# Fitting an antibody to a helix-turn-helix protein

A glutamate sits on the last helix of our target, a helix-turn-helix protein from Lactobacillales. The starting antibody Fv surrounds it with heavy-chain loops, while the light-chain loops meet a neighbouring stretch rich in asparagine and lysine.

The target: MADIANLDTIKWLFNNKSGYKIAKDTGIAQSTISRFQTGETKLENMRFSHAIKLTNYAENIKKEHNL

The starting design: VH: EVQLVESGGGLVQPGGSLRLSCAASGFTFSSHTMNWVRQAPGKGLEWVGEILSFLFVGTTHYAESVKGRFTISRDDSKNSLYLQMNSLKTEDTAVYYCARSSKEELSNGRVIEYLDPWGQGTTVTVSS VL: DIVMTQTPLSLSVTPGQPASISCKSSQSLQYGKGNNDLNWVLQKPGQSPQRLIYEASNRFSGVPDRFSGSGSGTDFTLKISRVEAEDVGVYYCMQLIDNITFGQGTKLEIK

Backbone model:
């Protein structure tokens, strides 16, 4: 998997997947996902490790659609 | 055409085990999340669990009522979904359906998810 | 788990008359910019479930336009403007926001 973080891809993910599913599938705490979704924490302030996980997760979701 | 066919149901005693199969055809099986849903006699639908596509290898999720007793697996080379049921209880008596998670891209670019198709079901009876 | 509560659990309707089924969730089903992850399915007698409505209000292809869905957040409604004999069966709301859960079902009969 590539070590790439892409905020536009993460925004797409948040518009196309519930925070519950994202947390469950990535292992990132639901409260952490919620704070990013509500804007309590800015996306640019996300830990790099979380941004990579979310980007990779979203890219896999997109790959599924194209298969 | 897209089809799901369950098999392996039968009569089993409490504490016993049973393995159900779901044969898929007419679509790229490996690229879809697959689900088991059950329906006790005269009752409503209850989700049992899911197994994600090959892009999320090994990822399963279960309803609390079956965690630790049921295991979902898949063999993409055989287009087959499985449900291993252990430590069966009388409340596990039900018709068991497999169902495909489908995704569809809308004209506005959004992706929606839904269950379609469903198989015909296979009956499991847990009774002494 | 998100609890889905349907009312009524049973409904007896004269042909040609409207029917309305309520579904309430224990948590909001909204995600993204106002999307609601709420589906309706119908199980006709002796059959497996079949899809009706996605995202609270959108009919799947082949579903008659007498079926309409509405609602958002935690309160949702399925309406049938004129019930026909082929509409008998059990209607379930279901959410896909988390682990899938279903309402208890509403049995629709013709009287």
């Amino acid at each position: 998997m590539a070590d790439i973080a892409n905020l536009d891809t993460i925004k797409w993910l948040f518009n196309n997947k519930s925070g519950y599913k994202i947390a469950k599938d990535t292992g990132i705490a639901q409260s952490t996902i919620s704070r990013f979704q509500t804007g309590e924490t800015k996306l640019e302030n996300m830990r790099f490790s979380h941004a990579i996980k979310l980007t990779n997760y979203a890219e896999n979701i997109k790959k599924e659609h194209n298969l | 055409e897209v089809q799901l066919v369950e098999s392996g149901g039968g009569l089993v005693q409490p504490g016993g085990s049973l393995r159900l199969s779901c044969a898929a055809s007419g679509f790229t099986f490996s690229s879809h999340t697959m689900n088991w849903v059950r329906q006790a006699p005269g009752k409503g639908l209850e989700w049992v669990g899911e197994i994600l596509s090959f892009l999320f290898v090994g990822t399963t999720h279960y309803a609390e009522s079956v965690k630790g007793r049921f295991t979902i697996s898949r063999d993409d080379s055989k287009n087959s979904l499985y449900l291993q049921m252990n430590s069966l209880k009388t409340e596990d008596t039900a018709v068991y359906y497999c169902a495909r998670s489908s995704k569809e891209e809308l004209s506005n670019g959004r992706v929606i998810e839904y269950l379609d198709p469903w198989g015909q079901g296979t009956t499991v009876t847990v009774s002494s | 788990d998100i609890v889905m509560t349907q009312t009524p659990l049973s409904l007896s309707v004269t042909p040609g008359q409207p029917a309305s089924i309520s579904c309430k969730s224990s948590q909001s089903l909204q995600y993204g910019k106002g999307n609601n992850d709420l589906n309706w399915v119908l199980q006709k007698p002796g059959q497996s479930p079949q899809r009706l409505i996605y995202e609270a209000s959108n009919r799947f292809s082949g579903v008659p336009d007498r079926f309409s869905g509405s609602g958002s957040g935690t309160d949702f409604t399925l309406k049938i403007s004129r019930v026909e004999a082929e509409d008998v069966g059990v209607y379930y709301c279901m959410q896909l926001i988390d682990n899938i859960t279903f309402g208890q079902g509403t049995k629709l009969e013709i009287k």

All structures and outcomes here come from computer prediction, not measurement, and real binding may differ. Numbering is sequential along each chain, not by an antibody scheme. Binder residues are marked heavy-chain or light-chain, and each candidate is built on and compared with the baseline, the best design so far.

## The last helix and the loop at target K17

Q: Heavy-chain S31 rests against target L67, and light-chain Y31 lies along target N15 to S18. What happens with heavy-chain S31I and light-chain Y31R?

A: The pair is predicted to be severely damaging. No reliable pose emerges, so contacts cannot tell us which edit is responsible.

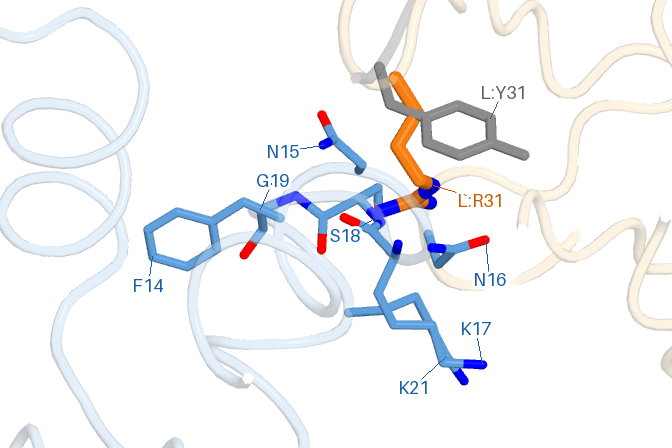
Light-chain Y31R laid onto the baseline's pose near target F14 to G19 and K21, with the old side chain gray, the new one orange and target residues blue. Each close-up shows one of several predicted models, with close polar atoms joined by dashes; the text goes by what most predictions agree on, which may be fewer bonds.

Q: Heavy-chain L52 grazes target D25. Heavy-chain K103 forms a salt bridge with target E64 and touches H65, close to the positive K17. How do heavy-chain L52R and K103M fare?

A: This candidate is superior by the score and becomes the baseline. Heavy-chain R52 forms salt bridges with target D25 and E64, while heavy-chain M103 lies against target I61 and H65. Together, the edits plausibly move a positive charge away from a repelling lysine and toward acidic partners.

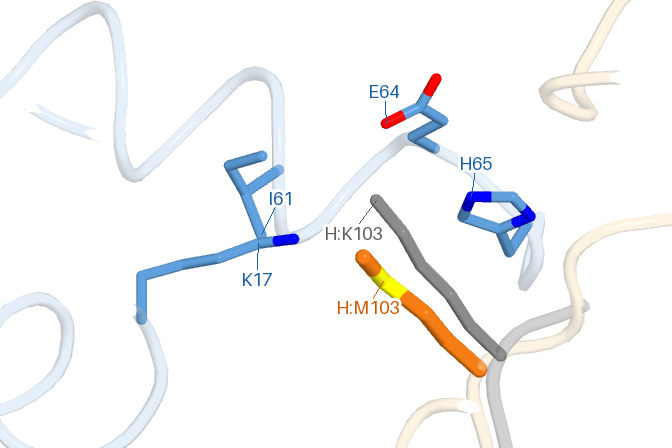
Heavy-chain K103M among target K17, I61, E64 and H65.

Q: Heavy-chain F56 covers target Y57, N60, I61 and E64, while light-chain I97 touches target S18 and Y20. What about heavy-chain F56L with light-chain I97M?

A: The result is inferior by the score and is dropped. Light-chain M97 keeps the old contacts, but heavy-chain L56 reaches only target Y57. Leucine probably cannot span the helix as the ring does.

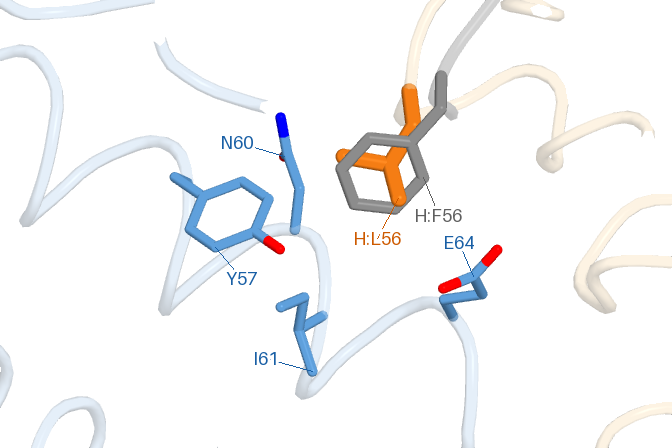
Heavy-chain F56L against target Y57, N60, I61 and E64.

## Around target N15 and H65

Q: Light-chain Y31 runs along target N15 to S18, and light-chain K33 leans on target N15. Do light-chain Y31F and K33N matter?

A: They are predicted to be tolerated, with about the same result, so the baseline stays. Light-chain N33 hydrogen-bonds to target N15, while light-chain F31 loses touch with that residue. The tyrosine hydroxyl appears dispensable.

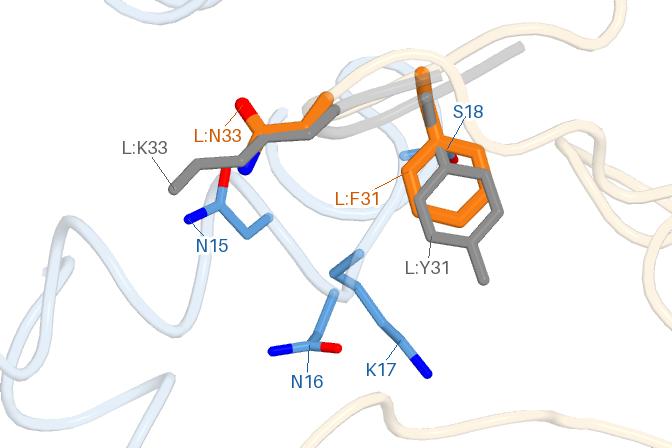
Light-chain Y31F and K33N beside target N15 to S18.

Q: Light-chain L96 skims target K21, and light-chain I97 contacts target S18 and Y20. What if light-chain L96G and I97M accompany light-chain Y31F and K33N?

A: The combination is predicted to be advantageous, and all four edits carry forward. Light-chain G96 gains a backbone hydrogen bond to target K21, and light-chain N33 gains one to target N15. Comparison with the previous candidate points to the added pair. Since the methionine repeats the isoleucine's contacts, a likely explanation is that glycine lets the lysine approach the backbone.

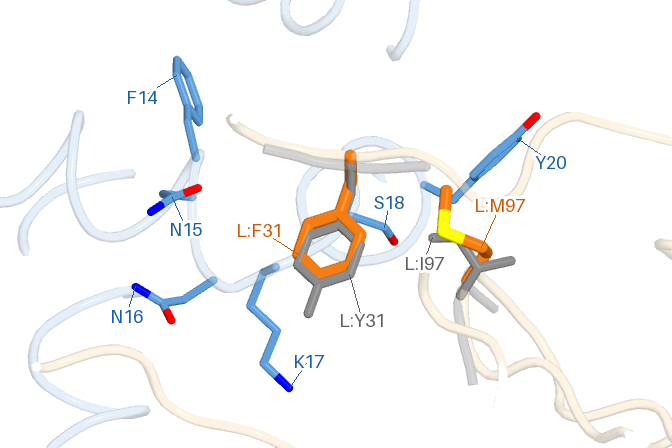
Light-chain Y31F and I97M near target F14 to S18 and Y20.

Q: Heavy-chain F56 and M103 rest on the target's last helix, while light-chain N33 and M97 contact target N15 and S18 respectively. What comes of heavy-chain F56S and M103Y plus light-chain N33G and M97G?

A: By the score, this candidate is far inferior, and it is discarded. It cannot be placed on the target with confidence. Trimming several contacting side chains may remove too much surface, though the new tyrosine could also contribute.

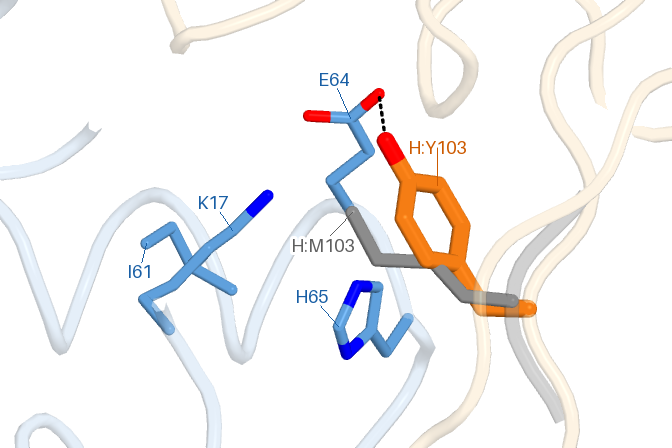
Heavy-chain M103Y with target K17, I61, E64 and H65.

Q: Heavy-chain S30 has no consistent contact. Heavy-chain M103 and V111 both touch target H65, and the valine has a backbone hydrogen bond to target N16. What do heavy-chain S30G, M103Q and V111I bring?

A: They give a new baseline, superior by the score. Heavy-chain Q103 hydrogen-bonds to target E64 and the backbone of H65. Heavy-chain I111 keeps its backbone bond and nestles against target W12, K62 and H65. Neutral hydrogen bonding and fuller packing probably outweigh the new proximity of heavy-chain E113 to the like-charged target E64, although no edit is isolated.

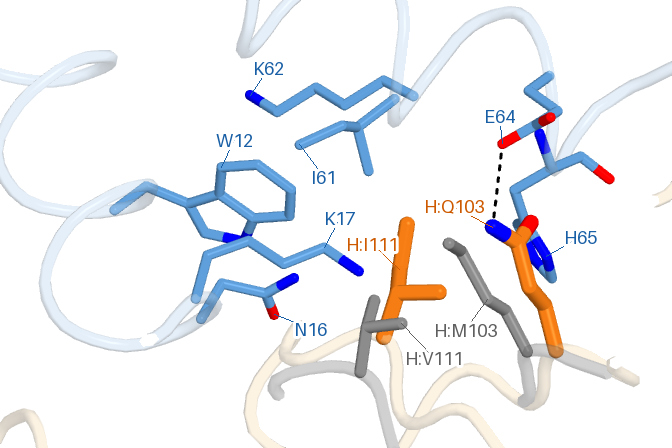
Heavy-chain V111I and M103Q among target W12, N16, K62, E64 and H65.

## The helix face and the lysines beside target Y20

Q: Heavy-chain F56 spans target Y57, N60, I61 and E64, and light-chain F31 covers target N15 to S18. How do heavy-chain F56L and light-chain F31Y compare?

A: The pair is predicted to be damaging and is not kept. The tyrosine preserves the loop contacts, but the leucine loses target N60 and I61. This again suggests that the helix face suits a broad ring.

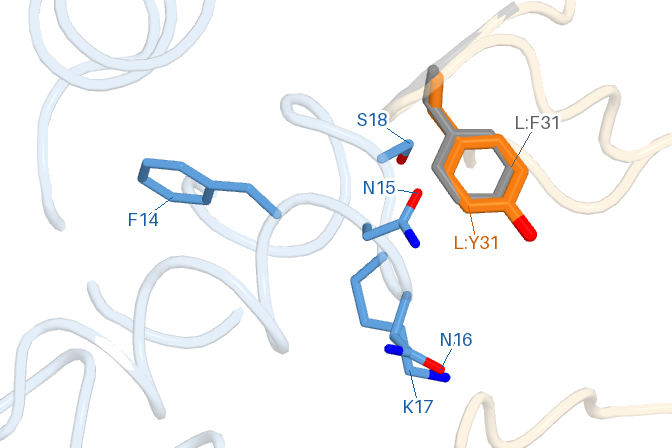
Light-chain F31Y along target F14 to S18.

Q: Heavy-chain L55 sits against target K63, E64 and L67. Light-chain G96 and N99 hydrogen-bond to target K21 and K24 respectively. What follows from heavy-chain L55R with light-chain G96A and N99L?

A: The baseline holds, as this candidate is far inferior by the score. The arginine brings positive charge near target K63, and both hydrogen bonds to the lysines disappear. Repulsion and lost polar partners probably share the blame.

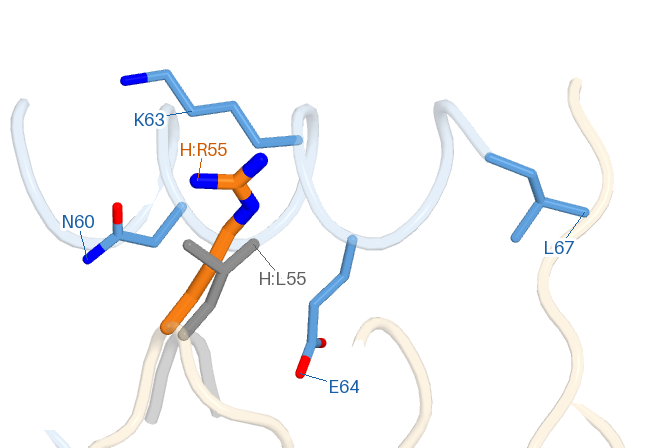
Heavy-chain L55R near target N60, K63, E64 and L67.

Q: Heavy-chain S31 touches target L67, heavy-chain S53 bonds to target E64, and heavy-chain G109 has a backbone bond to target W12. Light-chain F31 covers target N15 to S18. What about heavy-chain S31N, S53N and G109Y with light-chain F31A?

A: These edits are predicted to be highly damaging, and none is kept. Both asparagines retain the old contacts, but light-chain A31 makes no lasting contact and heavy-chain Y109 loses the bond to target W12. Those losses are the likeliest causes.

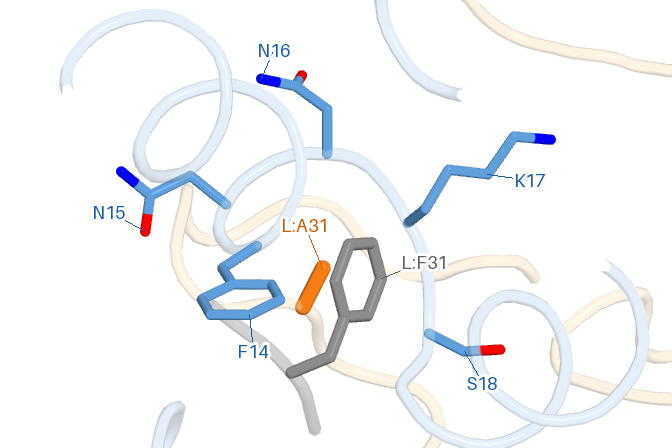
Light-chain F31A beside target F14 to S18.

Q: Heavy-chain T33 brushes target E64, and heavy-chain G109 bonds to target W12. Light-chain Q27 hydrogen-bonds to target Y20, while light-chain D98 touches that ring and pairs with target K24. How do heavy-chain T33H and G109K fare with light-chain Q27V and D98E?

A: They come out inferior by the score, leaving the baseline in place. The edited heavy-chain positions keep their contacts. Light-chain V27 loses the hydrogen bond and light-chain E98 the salt bridge, suggesting that a charge needs suitable reach as well as sign.

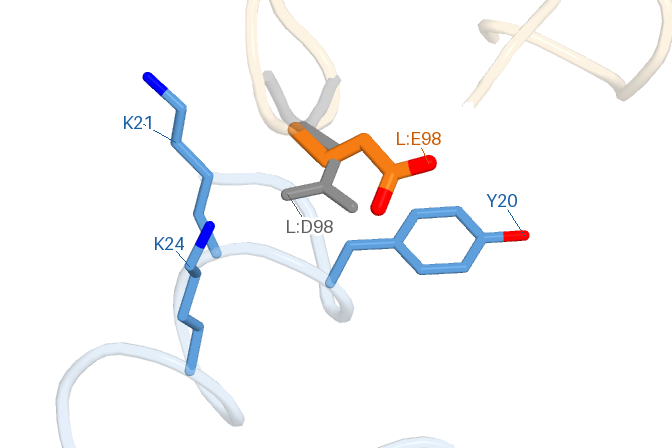
Light-chain D98E with target Y20, K21 and K24.

Q: Heavy-chain L55 meets target K63, E64 and L67, light-chain F31 lines target N15 to S18, and light-chain D98 pairs with target K24. What happens with heavy-chain L55Y plus light-chain F31Y and D98E?

A: This set is predicted to be damaging and is left behind. Both tyrosines preserve their positions' contacts, but light-chain E98 again misses the salt bridge. That may explain the result, along with contacts lost nearby by heavy-chain F54, Q103 and I111.

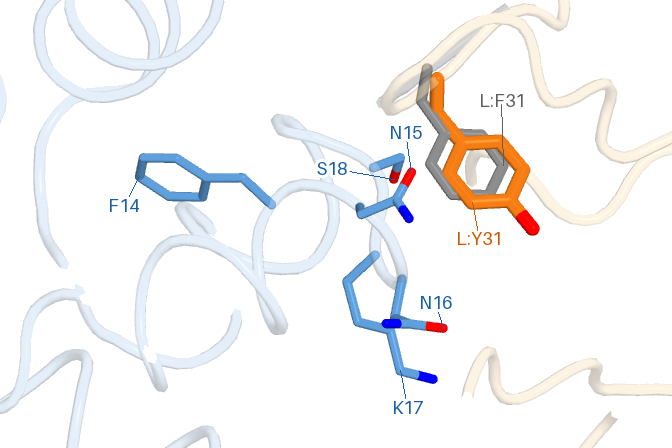
Light-chain F31Y against target F14 to S18.

## The target's C-terminal tip and its asparagine patch

Q: Heavy-chain L55 rests on target K63, E64 and L67. Heavy-chain R110 hydrogen-bonds to the backbone of target N15, a residue that light-chain N33 also contacts. What do heavy-chain L55I and R110G do with light-chain N33W?

A: The candidate is far inferior by the score and is set aside. The isoleucine and tryptophan remain engaged, but the arginine's bond is gone, as are those from heavy-chain G109 to target W12 and heavy-chain Q103 to target E64. A second consecutive glycine may loosen CDR-H3.

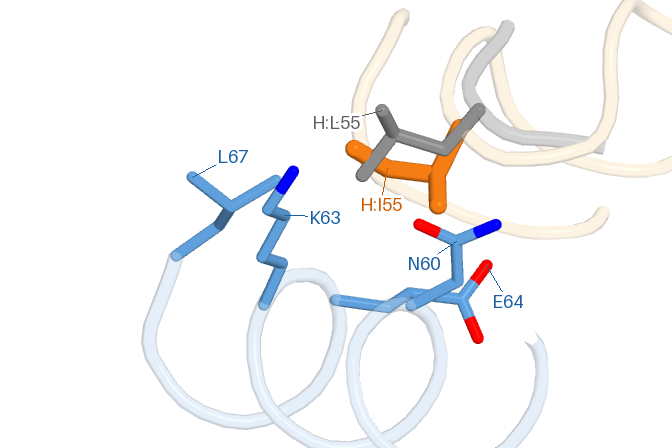
Heavy-chain L55I beside target N60, K63, E64 and L67.

Q: Heavy-chain S31 touches target L67, heavy-chain S53 bonds to target E64, and heavy-chain L55 contacts both, plus target K63. What about heavy-chain S31W, S53H and L55S?

A: The trio is predicted to be severely damaging, so the baseline stands. The first two positions keep their contacts, but heavy-chain S55 only grazes target E64, and heavy-chain F56 loses target N60 and I61. A small polar residue beside bulkier neighbours may unsettle this hydrophobic patch.

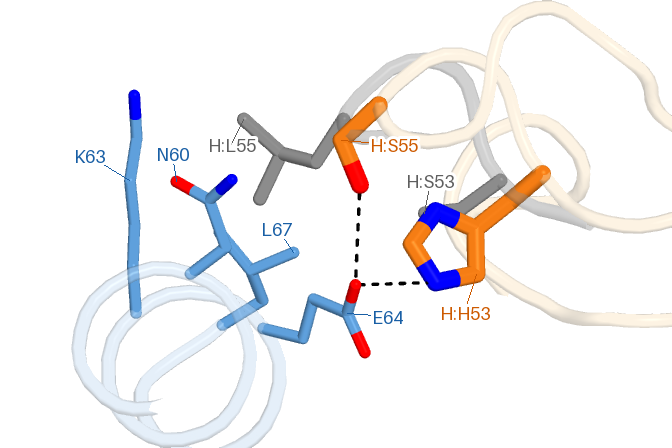
Heavy-chain L55S and S53H near target N60, K63, E64 and L67.

Q: Heavy-chain S31 touches target L67, heavy-chain R52 pairs with target D25, heavy-chain E104 skims target H65, and heavy-chain I111 fits against target W12, K62 and H65. How do heavy-chain S31D, R52K, E104Y and I111E fare?

A: Far inferior by the score, they are not adopted. With no dependable pose, there are no contacts to interpret. Putting a charge where isoleucine packed is one possible cause.

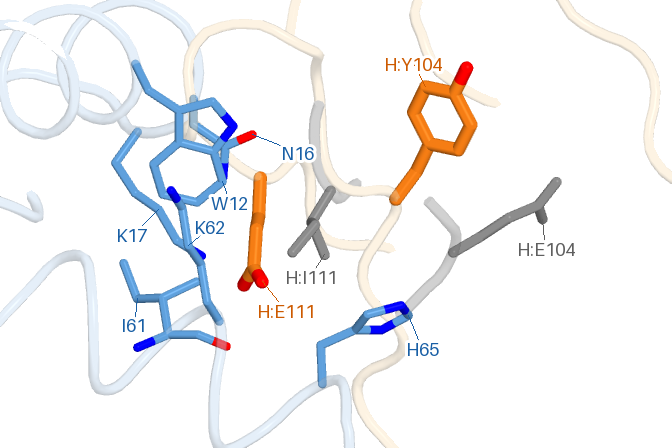
Heavy-chain I111E and E104Y laid onto the baseline's pose near target W12, N16, K17, I61, K62 and H65.

Q: Heavy-chain E104 only just reaches target H65, and light-chain N33 lies against target N15 with a backbone hydrogen bond. What is the effect of heavy-chain E104P and light-chain N33H?

A: It is predicted to be strongly damaging, and the baseline remains. The histidine keeps the old contacts, yet heavy-chain S31, F54 and L55 all lose target L67. Contacts at the edited positions explain little, though proline might reshape CDR-H3 and shift the fit.

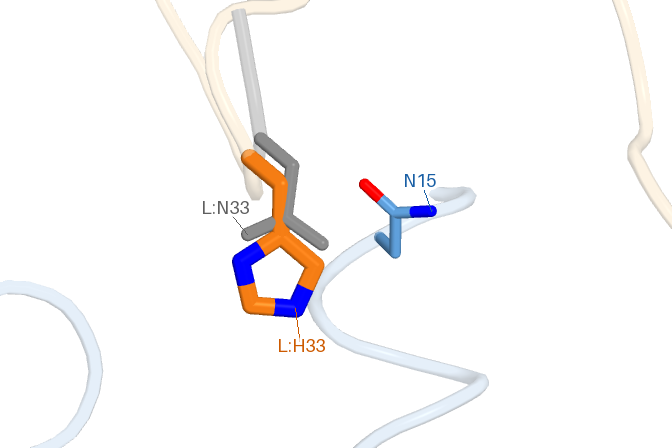
Light-chain N33H next to target N15.

Q: Heavy-chain S53 hydrogen-bonds to target E64, and light-chain N33 contacts target N15. What comes of heavy-chain S53Y with light-chain N33Q?

A: This pair is far inferior by the score and is dropped. The glutamine preserves the contacts. Heavy-chain Y53 now bonds to the backbone of target E64 and leans on E64 and L67, both of which heavy-chain L55 loses. The large ring seems to crowd out its neighbour.

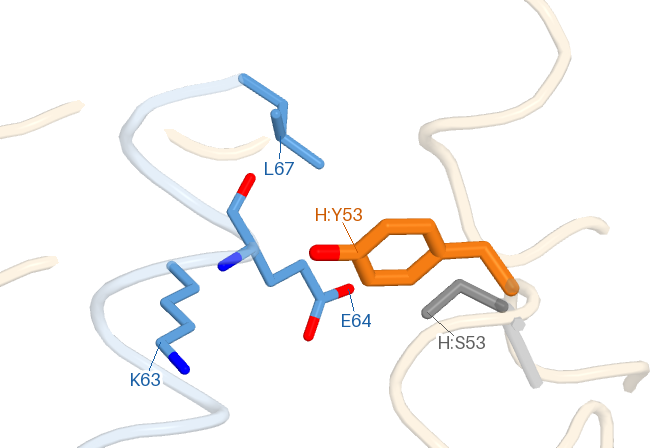
Heavy-chain S53Y with target K63, E64 and L67.

## The whole interface

The best design is the baseline set by the seventh candidate, far superior to the start by the score and with a confidently predicted interface. It carries heavy-chain S30G, L52R, K103Q and V111I, and light-chain Y31F, K33N, L96G and I97M.

Its sequence: VH: EVQLVESGGGLVQPGGSLRLSCAASGFTFGSHTMNWVRQAPGKGLEWVGEIRSFLFVGTTHYAESVKGRFTISRDDSKNSLYLQMNSLKTEDTAVYYCARSSQEELSNGRIIEYLDPWGQGTTVTVSS VL: DIVMTQTPLSLSVTPGQPASISCKSSQSLQFGNGNNDLNWVLQKPGQSPQRLIYEASNRFSGVPDRFSGSGSGTDFTLKISRVEAEDVGVYYCMQGMDNITFGQGTKLEIK

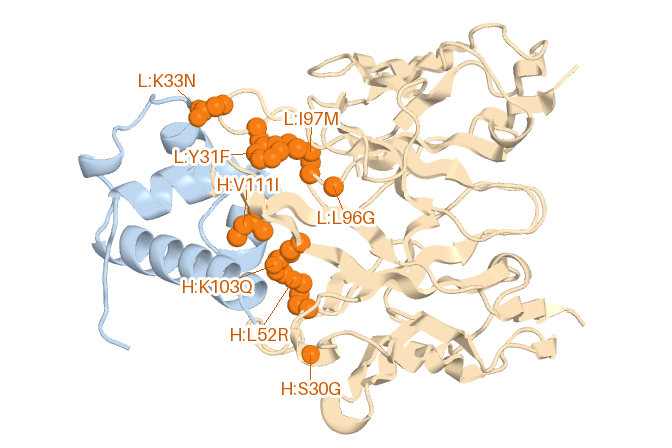
The whole final complex, with the target pale blue, the binder pale orange and side chains that differ from the start as orange spheres.

Along the target's last helix and tip, the predictions favor hydrophobic cover from a ring at heavy-chain 56 and leucine at heavy-chain 55, with a small serine at heavy-chain 53 bonding to target E64. They also favor arginine at heavy-chain 52 opposite target D25, a neutral hydrogen-bonding side chain at heavy-chain 103, and isoleucine at heavy-chain 111 against target W12.

Across the rest of the site, they favor an aromatic residue at light-chain 31 over target N15 to S18, glycine at light-chain 96 beside target K21, and the short polar light-chain D98 and N99 at target K24.

Because the edits came in groups, each preference is an inference. On that footing, the predictions argue against positive charge near target K17 or K63, shrinking the contacting rings, crowding heavy-chain 53, lengthening light-chain D98, and adding proline or adding or removing glycine in CDR-H3.